The target was a bacterial GTP-binding protein, or possibly one domain of it. The site lay mostly on helices, with a few loop residues, and mixed acidic and amide side chains with hydrophobic ones.

Target sequence: MFGESHDLLHEFPEHKERIHQLKMENHHFARLFTQYDELEHEIHRIQQGIETPSDETVENLKKQRLYLKDQLLAMINQH

The binder was a nanobody (VHH), which started from this sequence: QVQLQESGGGLVMTGGSLRLSCAVSGRTDDLYLVAWFRQAPGKEREFVSGMFWTGGATYSADSVKDRFTISRDKTKNTVYLQMNSLKPEDTAVYYCAAREAGYGARRLLAASYKYWGQGTQVTVSS

Predicted structure:
């Protein structure tokens, strides 16, 4: 297993059913979810030392991850 | 389904500046990354600078990070590469590339990008 994961399902297990529903029913949500997942795997490789970008690059990647997470959570909490 | 068209290349003296443009058209809703690559004669295509299509975070190769800036004009769906303090080693064909998310691909590798422009030549003379 890789290091610590920021997977949305692991961070917010209380939203599991809503996330699955949105992935099936909402193309935009599915796109953002895939983007978040790919970025999360990339950051994980950096944390494992497989890639060593500059601190500024790592900060920018983490800001992008937070942006995607906020978009996804807003949709999850929408009625 | 995405088309990319570069422009703005040309001949410039060492120390000069140039701004490349990449017009992005088609089905852009699915885009994840847009990046500039370059290829000098006899060399492999190498990553220069890129950005996330949504959110807009940027990243650049260490060799250019203090001199090149990538940006986007959302009103025109155009991505720019501002190149300052140009050096002869910056001479290359510059390509705009883009991709969707998925498949665990790496953002710095040319092979990970699906859509490509035809390239624009930048020549830096001494």
């Amino acid at each position: 297993m890789f290091g610590e994961s920021h997977d949305l399902l692991h961070e917010f297990p209380e939203h599991k059913e809503r996330i699955h529903q949105l992935k099936m029913e909402n193309h935009h949500f599915a796109r953002l979810f895939t983007q978040y997942d790919e970025l999360e795997h990339e950051i994980h490789r950096i944390q494992q030392g497989i890639e060593t970008p500059s601190d500024e690059t790592v900060e920018n990647l983490k800001k992008q991850r937070l942006y995607l997470k906020d978009q996804l959570l807003a949709m999850i909490n929408q009625h | 389904q995405v088309q990319l068209q570069e422009s703005g290349g040309g001949l410039v003296m060492t120390g000069g500046s140039l701004r490349l443009s990449c017009a992005v058209s088609g089905r852009t809703d699915d885009l994840y990354l847009v990046a500039w690559f370059r290829q000098a004669p006899g060399k492999e295509r190498e990553f220069v600078s890129g950005m996330f299509w949504t959110g807009g975070a940027t990243y650049s190769a260490d060799s250019v990070k203090d001199r090149f800036t990538i940006s986007r004009d959302k009103t025109k769906n155009t991505v720019y590469l501002q190149m300052n303090s140009l050096k002869p080693e910056d001479t290359a064909v510059y390509y705009c590339a883009a991709r969707e998310a998925g498949y665990g691909a790496r953002r710095l590798l040319a092979a990970s990008y699906k859509y490509w422009g035809q390239g624009t030549q930048v020549t830096v003379s001494s």

All structures and binding outcomes here came from computation, and none was measured. Residues are numbered sequentially along each chain, not by an antibody scheme. Mutated residues always belong to the binder, and the residues they touched belong to the target. Each mutant was built on the running best, initially the starting design, and compared with it.

The first mutant combined Y32->H, T54->I, A101->F and R107->Y. Y32 had rested on Q35 and E38, T54 had hydrogen-bonded to Q35 and Q64, and A101 had sat against T34 and Q35. R107 had lain along L61 and formed a salt bridge with E42. Predicted affinity decreased sharply, and the complex could not be modelled with confidence. Crowding at position 101 or loss of the salt bridge may have contributed, but no single mutation could be blamed.

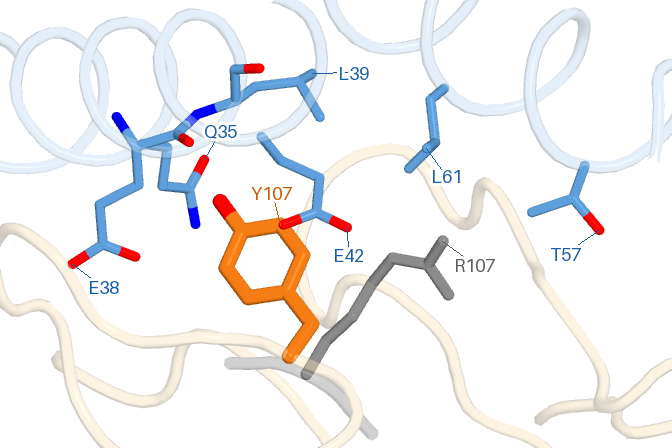
R107->Y near target Q35, E38, L39, E42, T57 and L61, with the old side chain gray, the new one orange and target residues blue. In every panel, a dashed line is a polar contact in that particular model; some don't hold up in repeat predictions, and the text doesn't count them.

Y59->F removed the hydroxyl from a CDR2 tyrosine that only grazed the target's T57. The result was a large predicted gain, and this mutant became the running best. F59 touched T57 just as lightly, so the contacts did not explain the improvement.

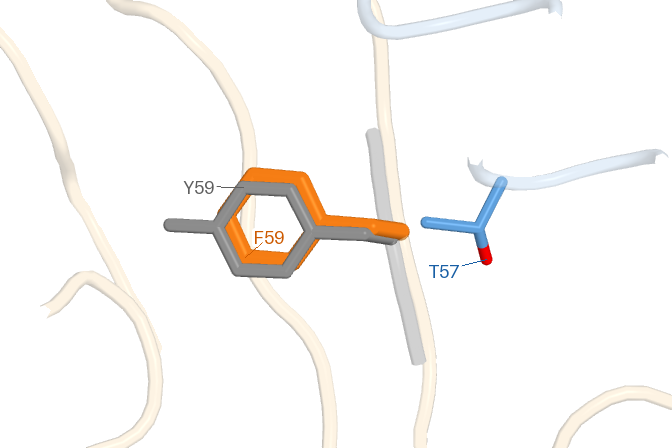
Y59->F beside target T57.

D29->E lengthened an acidic CDR1 side chain that made marginal contact with the target's R31. Predicted affinity was essentially unchanged, and the mutation was not kept. E29 remained at the fringe of R31, so the extra reach apparently added little.

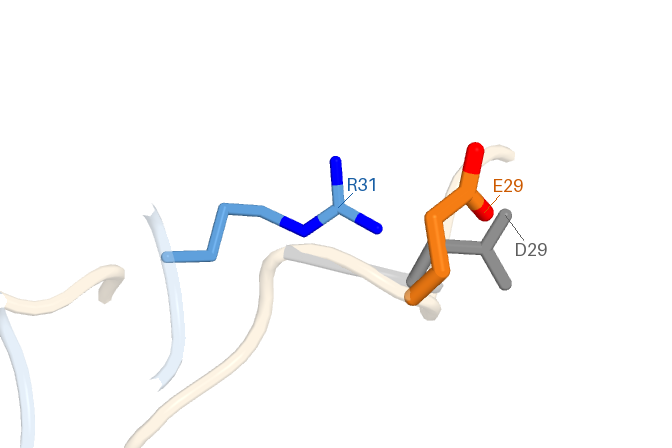
D29->E beside target R31.

T54->I and A57->Y were made together in CDR2. In the running best, T54 only brushed Q35, Q64, Y67 and L68, while A57 lay against N60. Predicted affinity increased, and both were carried forward. I54 packed against Y67 and made a backbone hydrogen bond to Q64, and Y57 spread across N60, K63 and Q64. The larger side chains probably covered more of this helix, though their shares of the gain could not be separated.

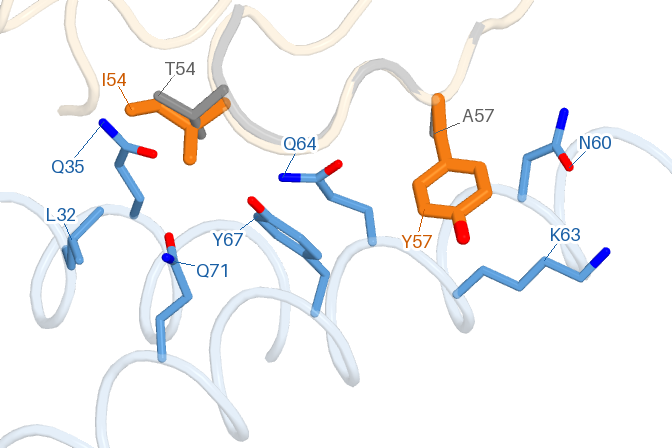
T54->I and A57->Y with target L32, Q35, N60, K63, Q64, Y67 and Q71.

The next mutant paired D29->L, at the edge of the target's R31, with R99->Y, which replaced the CDR3 arginine salt-bridged to E38. A large predicted loss followed, with no reliable binding geometry. Tyrosine cannot balance the charge of E38, which made R99->Y a plausible cause, although the leucine was not tested alone.

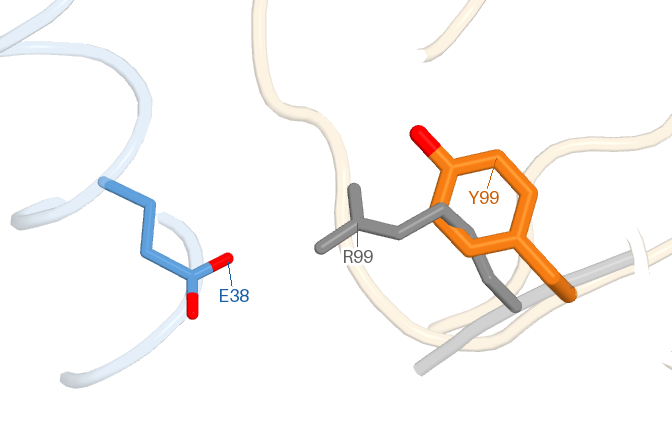
R99->Y beside target E38.

Y32->F, T58->I, R99->K and R106->F came as a set. Y32 had contacted Q35 and E38, the backbone of T58 had bonded to N60, and R99 had paired with E38. R106 had formed a salt bridge with E51, close to the like charge of the target's R45. Predicted affinity decreased, so the set was dropped. F32, I58 and K99 preserved their predecessors' contacts, but F106 hardly reached R45 or E51. The missing salt bridge was the most visible cost, though subtler effects at the other positions remained possible.

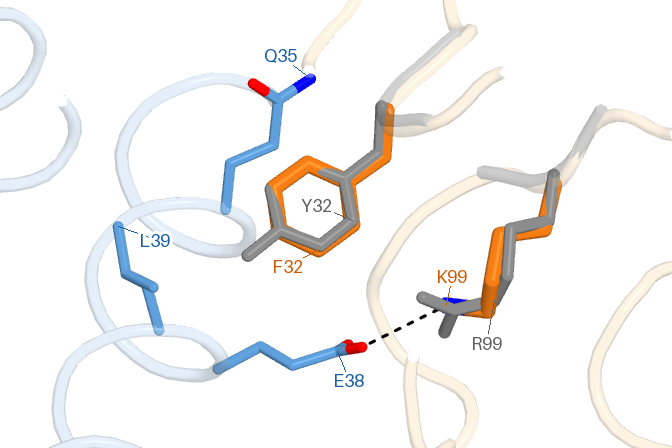
Y32->F and R99->K with target Q35, E38 and L39.

Another mutant carried D29->E, Y57->H, Y103->R and R107->Q. D29 and Y103 had lightly touched R31 and E38 respectively, Y57 had covered N60, K63 and Q64, and R107 had engaged E42 and L61. Together they gave a predicted loss. E29, R103 and H57 made new hydrogen bonds to R31, E38 and Q64 respectively. However, H57 left N60, Q107 gave up L61 and the E42 salt bridge, and the binder's I54 came off Y67. The lost packing and charge pairing may have outweighed the new bonds.

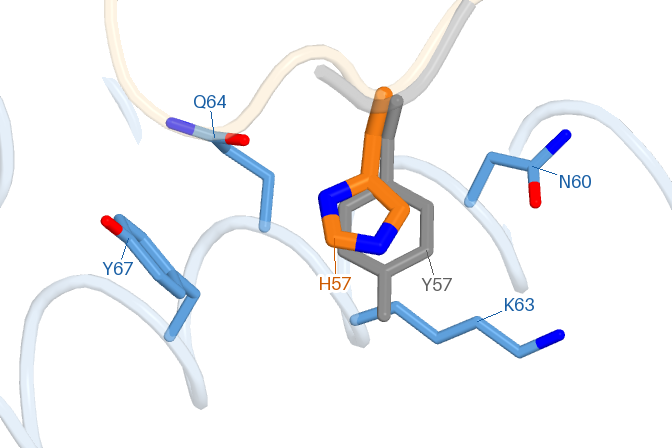
Y57->H with target N60, K63, Q64 and Y67.

D29->E was then tried alone on the running best that contained I54 and Y57, where D29 still only skimmed R31. Predicted affinity stayed about level, and the aspartate was retained. This time E29 packed against R31 and made a backbone hydrogen bond to it, showing that an added contact need not bring a predicted gain.

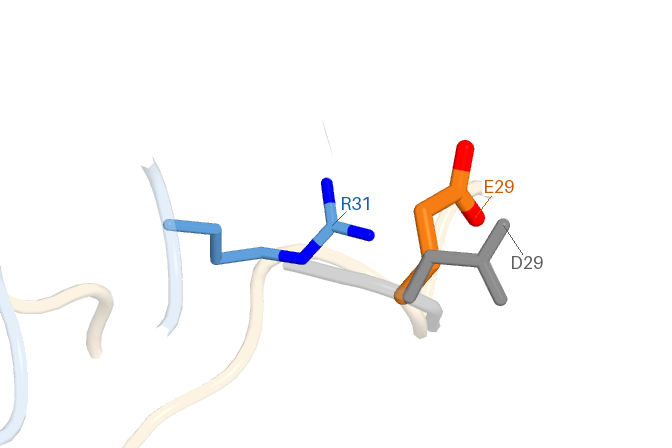
D29->E next to target R31.

L31->I, I54->V, Y57->I and L108->T were combined next. The binder's L31 had a backbone hydrogen bond to Q35, I54 met Q64 and Y67, Y57 spanned N60, K63 and Q64, and L108 had no persistent contact. Predicted affinity decreased. I31 lost the bond to Q35 and I57 no longer reached K63, while V54 kept its contacts and added the target's L32. T108 stayed clear of the target. Salt bridges appeared from binder D29 to target R31 and from binder K65 to target E56, but seemingly did not make up for the losses.

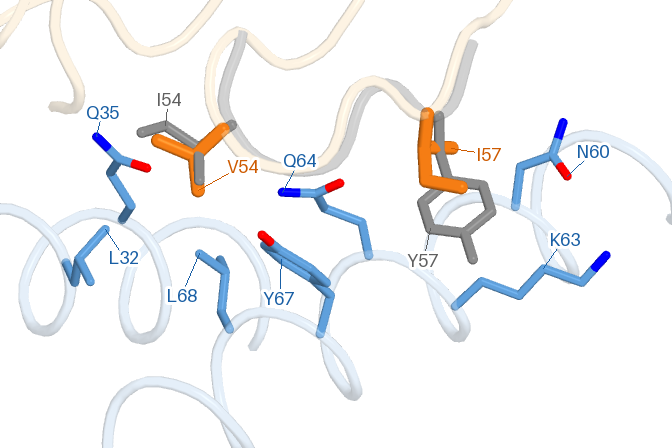
I54->V and Y57->I with target L32, Q35, N60, K63, Q64, Y67 and L68.

Y32->K, G56->R, F59->Y and R99->S made up the following mutant. Y32 had leaned on Q35 and E38, G56 and F59 had grazed Q64 and T57 respectively, and R99 had paired with E38. The predicted loss was large. K32 took over the salt bridge to E38, while R56, Y59 and S99 had no lasting contacts. The binder shifted, and its F52 came away from the target's L39 and L61. Moving the positive charge apparently did not preserve the fit, and the mutant also undid the favorable Y59->F.

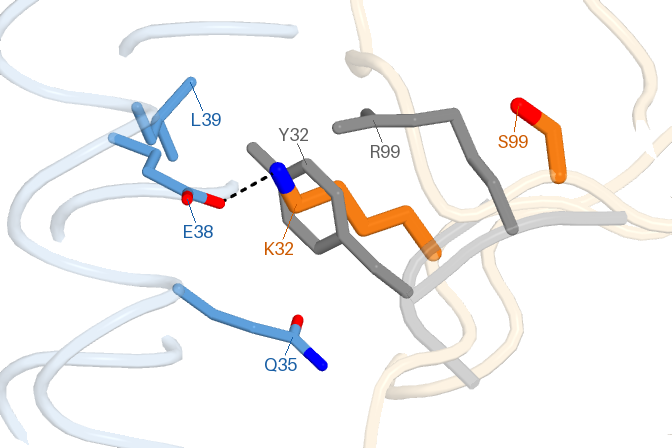
Y32->K and R99->S with target Q35, E38 and L39.

I54->W, G55->L, R106->W and R107->V placed hydrophobic side chains in CDR2 and CDR3. I54 had engaged Q64 and Y67, which G55 only brushed, and R106 and R107 had formed salt bridges with E51 and E42 respectively. Predicted affinity decreased steeply, and no trustworthy pose emerged. Added bulk in CDR2 and the removal of positive charge opposite the target's glutamates were both reasonable suspects.

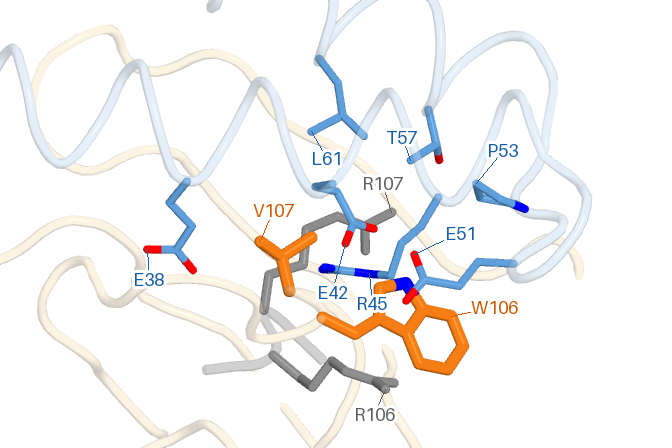
R106->W and R107->V with target E38, E42, R45, E51, P53, T57 and L61.

A101->G removed just the methyl group that sat against the target's T34 and Q35. This produced a large predicted loss. G101 retained only a faint contact with Q35, and the binder also lost the packing of Y32 on E38 and the salt bridge from R99 to E38. The alanine probably both filled a small space and steadied CDR3, holding its neighbors in position.

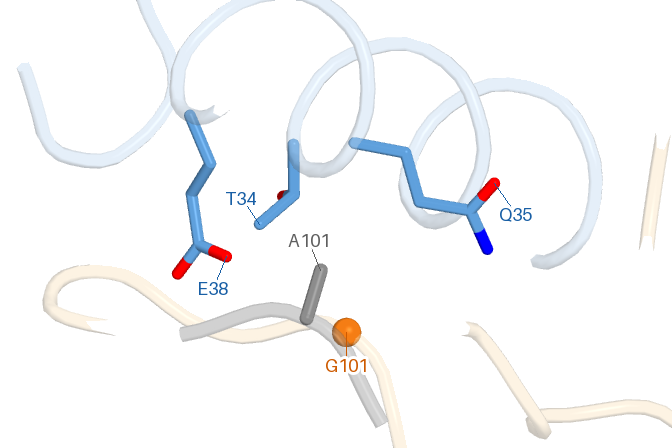
A101->G with target T34, Q35 and E38.

Y32->F was paired with G55->W. The tyrosine had rested on Q35 and E38, and the glycine had lain just within reach of Q64 and Y67. Predicted affinity decreased greatly, and the binder could not be placed with confidence. F32 had kept its contacts in an earlier mutant, so suspicion fell more on the tryptophan, which may not have fitted where there had been no side chain.

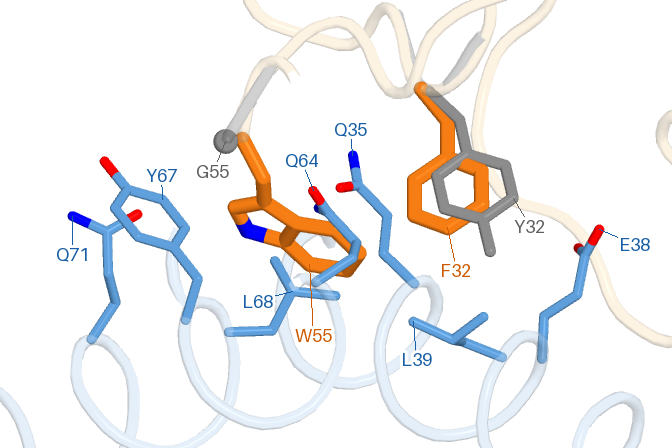
G55->W and Y32->F, laid onto the earlier design's pose, with target Q35, E38, L39, Q64, Y67, L68 and Q71.

Y32->L, I54->L, Y57->G and G102->D were introduced together. Y32 had touched Q35 and E38, I54 had met Q64 and Y67, Y57 had covered N60, K63 and Q64, and the backbone of G102 had bonded to E38. The combination brought a large predicted loss. L54 and D102 kept the old contacts, but L32 in the binder reached only Q35, and G57 merely skimmed Q64. Removing the aromatic rings probably cost packing, and D102 put a negative charge beside the acidic E38.

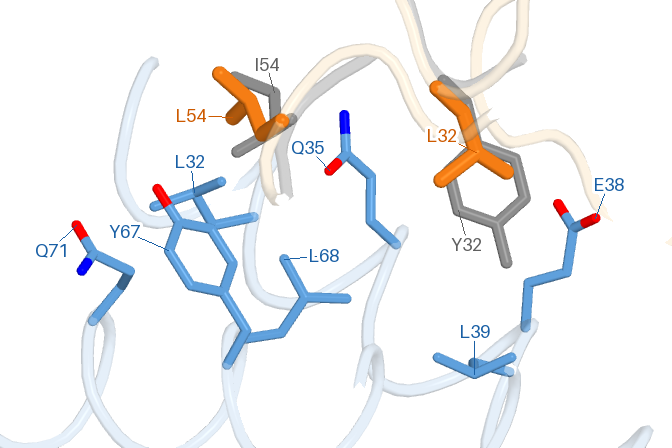
I54->L and Y32->L with target L32, Q35, E38, L39, Y67, L68 and Q71.

The next mutant had D29->E and D30->E in CDR1, with A105->G and L108->G in CDR3. D29 had grazed R31, while D30 had packed against it and formed a salt bridge. A105 had hardly touched E38, and L108 had no regular partner. Predicted affinity increased, and all four mutations entered the running best. E29 made a backbone hydrogen bond to R31, E30 kept the packing without the salt bridge, and the glycines added no contacts. These changes did not readily explain the gain. Since D29->E alone had been neutral, the other mutations or their combination were probably responsible.

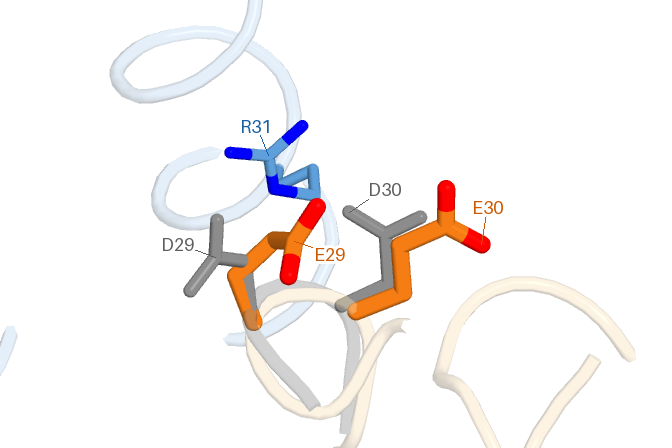
D30->E and D29->E beside target R31.

Y32->K was tested by itself, replacing the ring that lay on the target's Q35 and E38. Predicted affinity decreased sharply, leaving no dependable model of the complex. Although lysine could in principle pair with E38, its flexible chain was probably a poor substitute for the broad face of tyrosine.

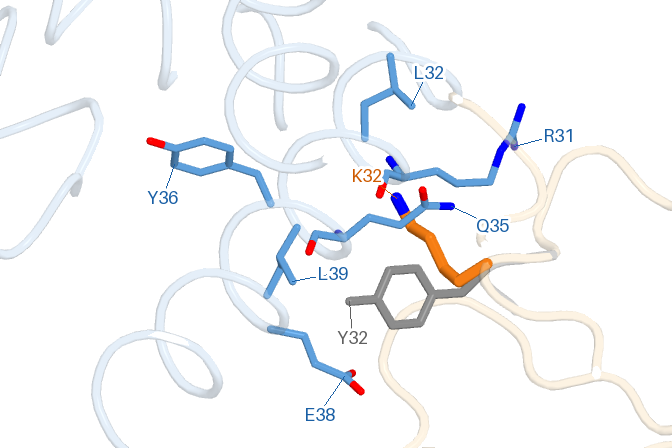
Y32->K, laid onto the earlier design's pose, with target R31, L32, Q35, Y36, E38 and L39.

R99->H and R107->N replaced the arginines salt-bridged to E38 and E42 respectively, the latter of which also lay along L61. The outcome was a predicted loss. H99 hydrogen-bonded to E38, and N107 touched E42 but no longer L61. The binder's Y32 gained a hydrogen bond to the backbone of L39, and A101 packed against E38. Even so, shorter, largely neutral side chains appeared to serve these glutamates less well than arginine.

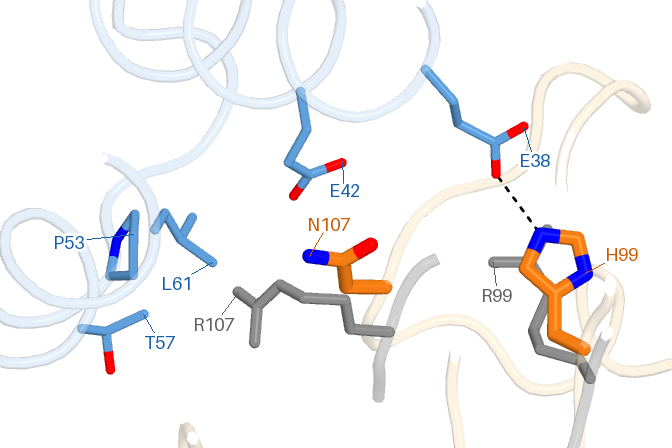
R107->N and R99->H with target E38, E42, P53, T57 and L61.

L31->I, F52->Y, F59->W and G104->L formed another set. The backbone of L31 had bonded to Q35, F52 had nestled against L39, L61 and Q64, and F59 and G104 had brushed T57 and E38 respectively. Predicted affinity decreased by a wide margin. I31 again lost the hydrogen bond, Y52 kept the same partners, W59 packed on T57, and L104 made no stable contact. A hydroxyl near the target's leucines or strain from replacing the glycine may also have hurt, but neither was isolated.

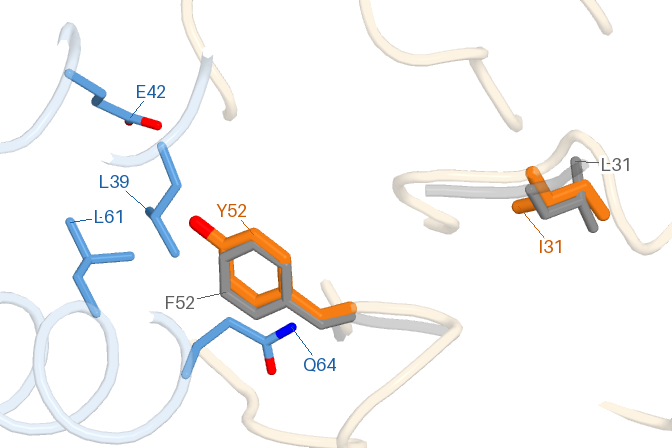
F52->Y and L31->I with target L39, E42, L61 and Q64.

E30->F exchanged the acidic side chain packed against the target's R31 for an aromatic one. It caused a large predicted loss, and no credible pose was found. Both aspartate and glutamate had been accommodated here, suggesting that negative charge or modest size suited the space beside this arginine.

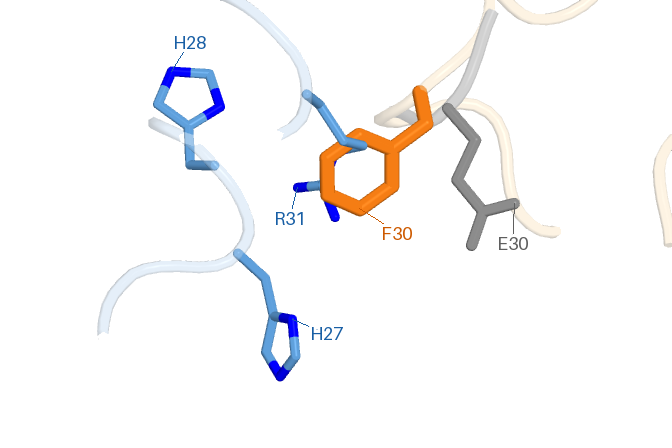
E30->F, laid onto the earlier design's pose, with target H27, H28 and R31.

The best design overall carried D29->E, D30->E, T54->I, A57->Y, Y59->F, A105->G and L108->G. It showed a large predicted gain over the start, and its interface was modelled with confidence.

Its sequence was: QVQLQESGGGLVMTGGSLRLSCAVSGRTEELYLVAWFRQAPGKEREFVSGMFWIGGYTFSADSVKDRFTISRDKTKNTVYLQMNSLKPEDTAVYYCAAREAGYGGRRGLAASYKYWGQGTQVTVSS

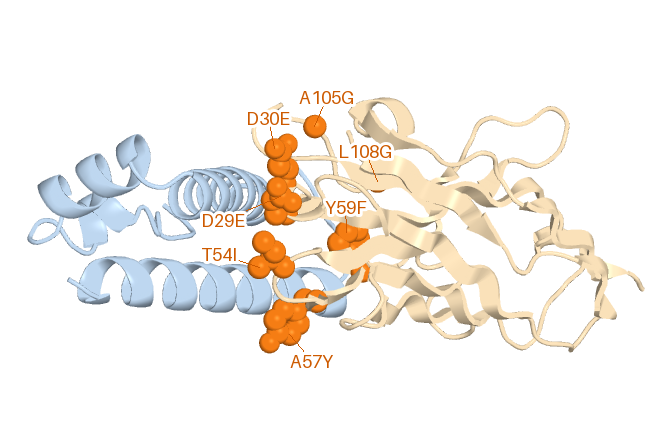
The whole final complex, with the target pale blue, the binder pale orange and side chains that differ from the start as orange spheres.

Taken together, the predictions favored a binder that met the target's charges and covered its helices with well-fitted side chains. Arginines at binder positions 99 and 107 paired with the target's E38 and E42, and an acidic residue at 30 suited the target's R31. Tyrosine at 32 and alanine at 101 fitted the area around Q35, supported by backbone hydrogen bonds from the binder's L31 to Q35 and G102 to E38. In CDR2, the favored arrangement had F52 against the target's L39 and L61, isoleucine at 54 near its L32 and Q64, and tyrosine at 57 across its N60, K63 and Q64. Phenylalanine was preferred to tyrosine at 59, while position 29 accepted either acid.

The clearest changes to avoid, each a large predicted loss on its own, were lysine at 32, glycine at 101 and phenylalanine at 30. The predictions also disfavored replacing the CDR3 arginines, shrinking Y57, putting isoleucine at 31 and adding bulk at G55, though that evidence came only from mutants with several mutations.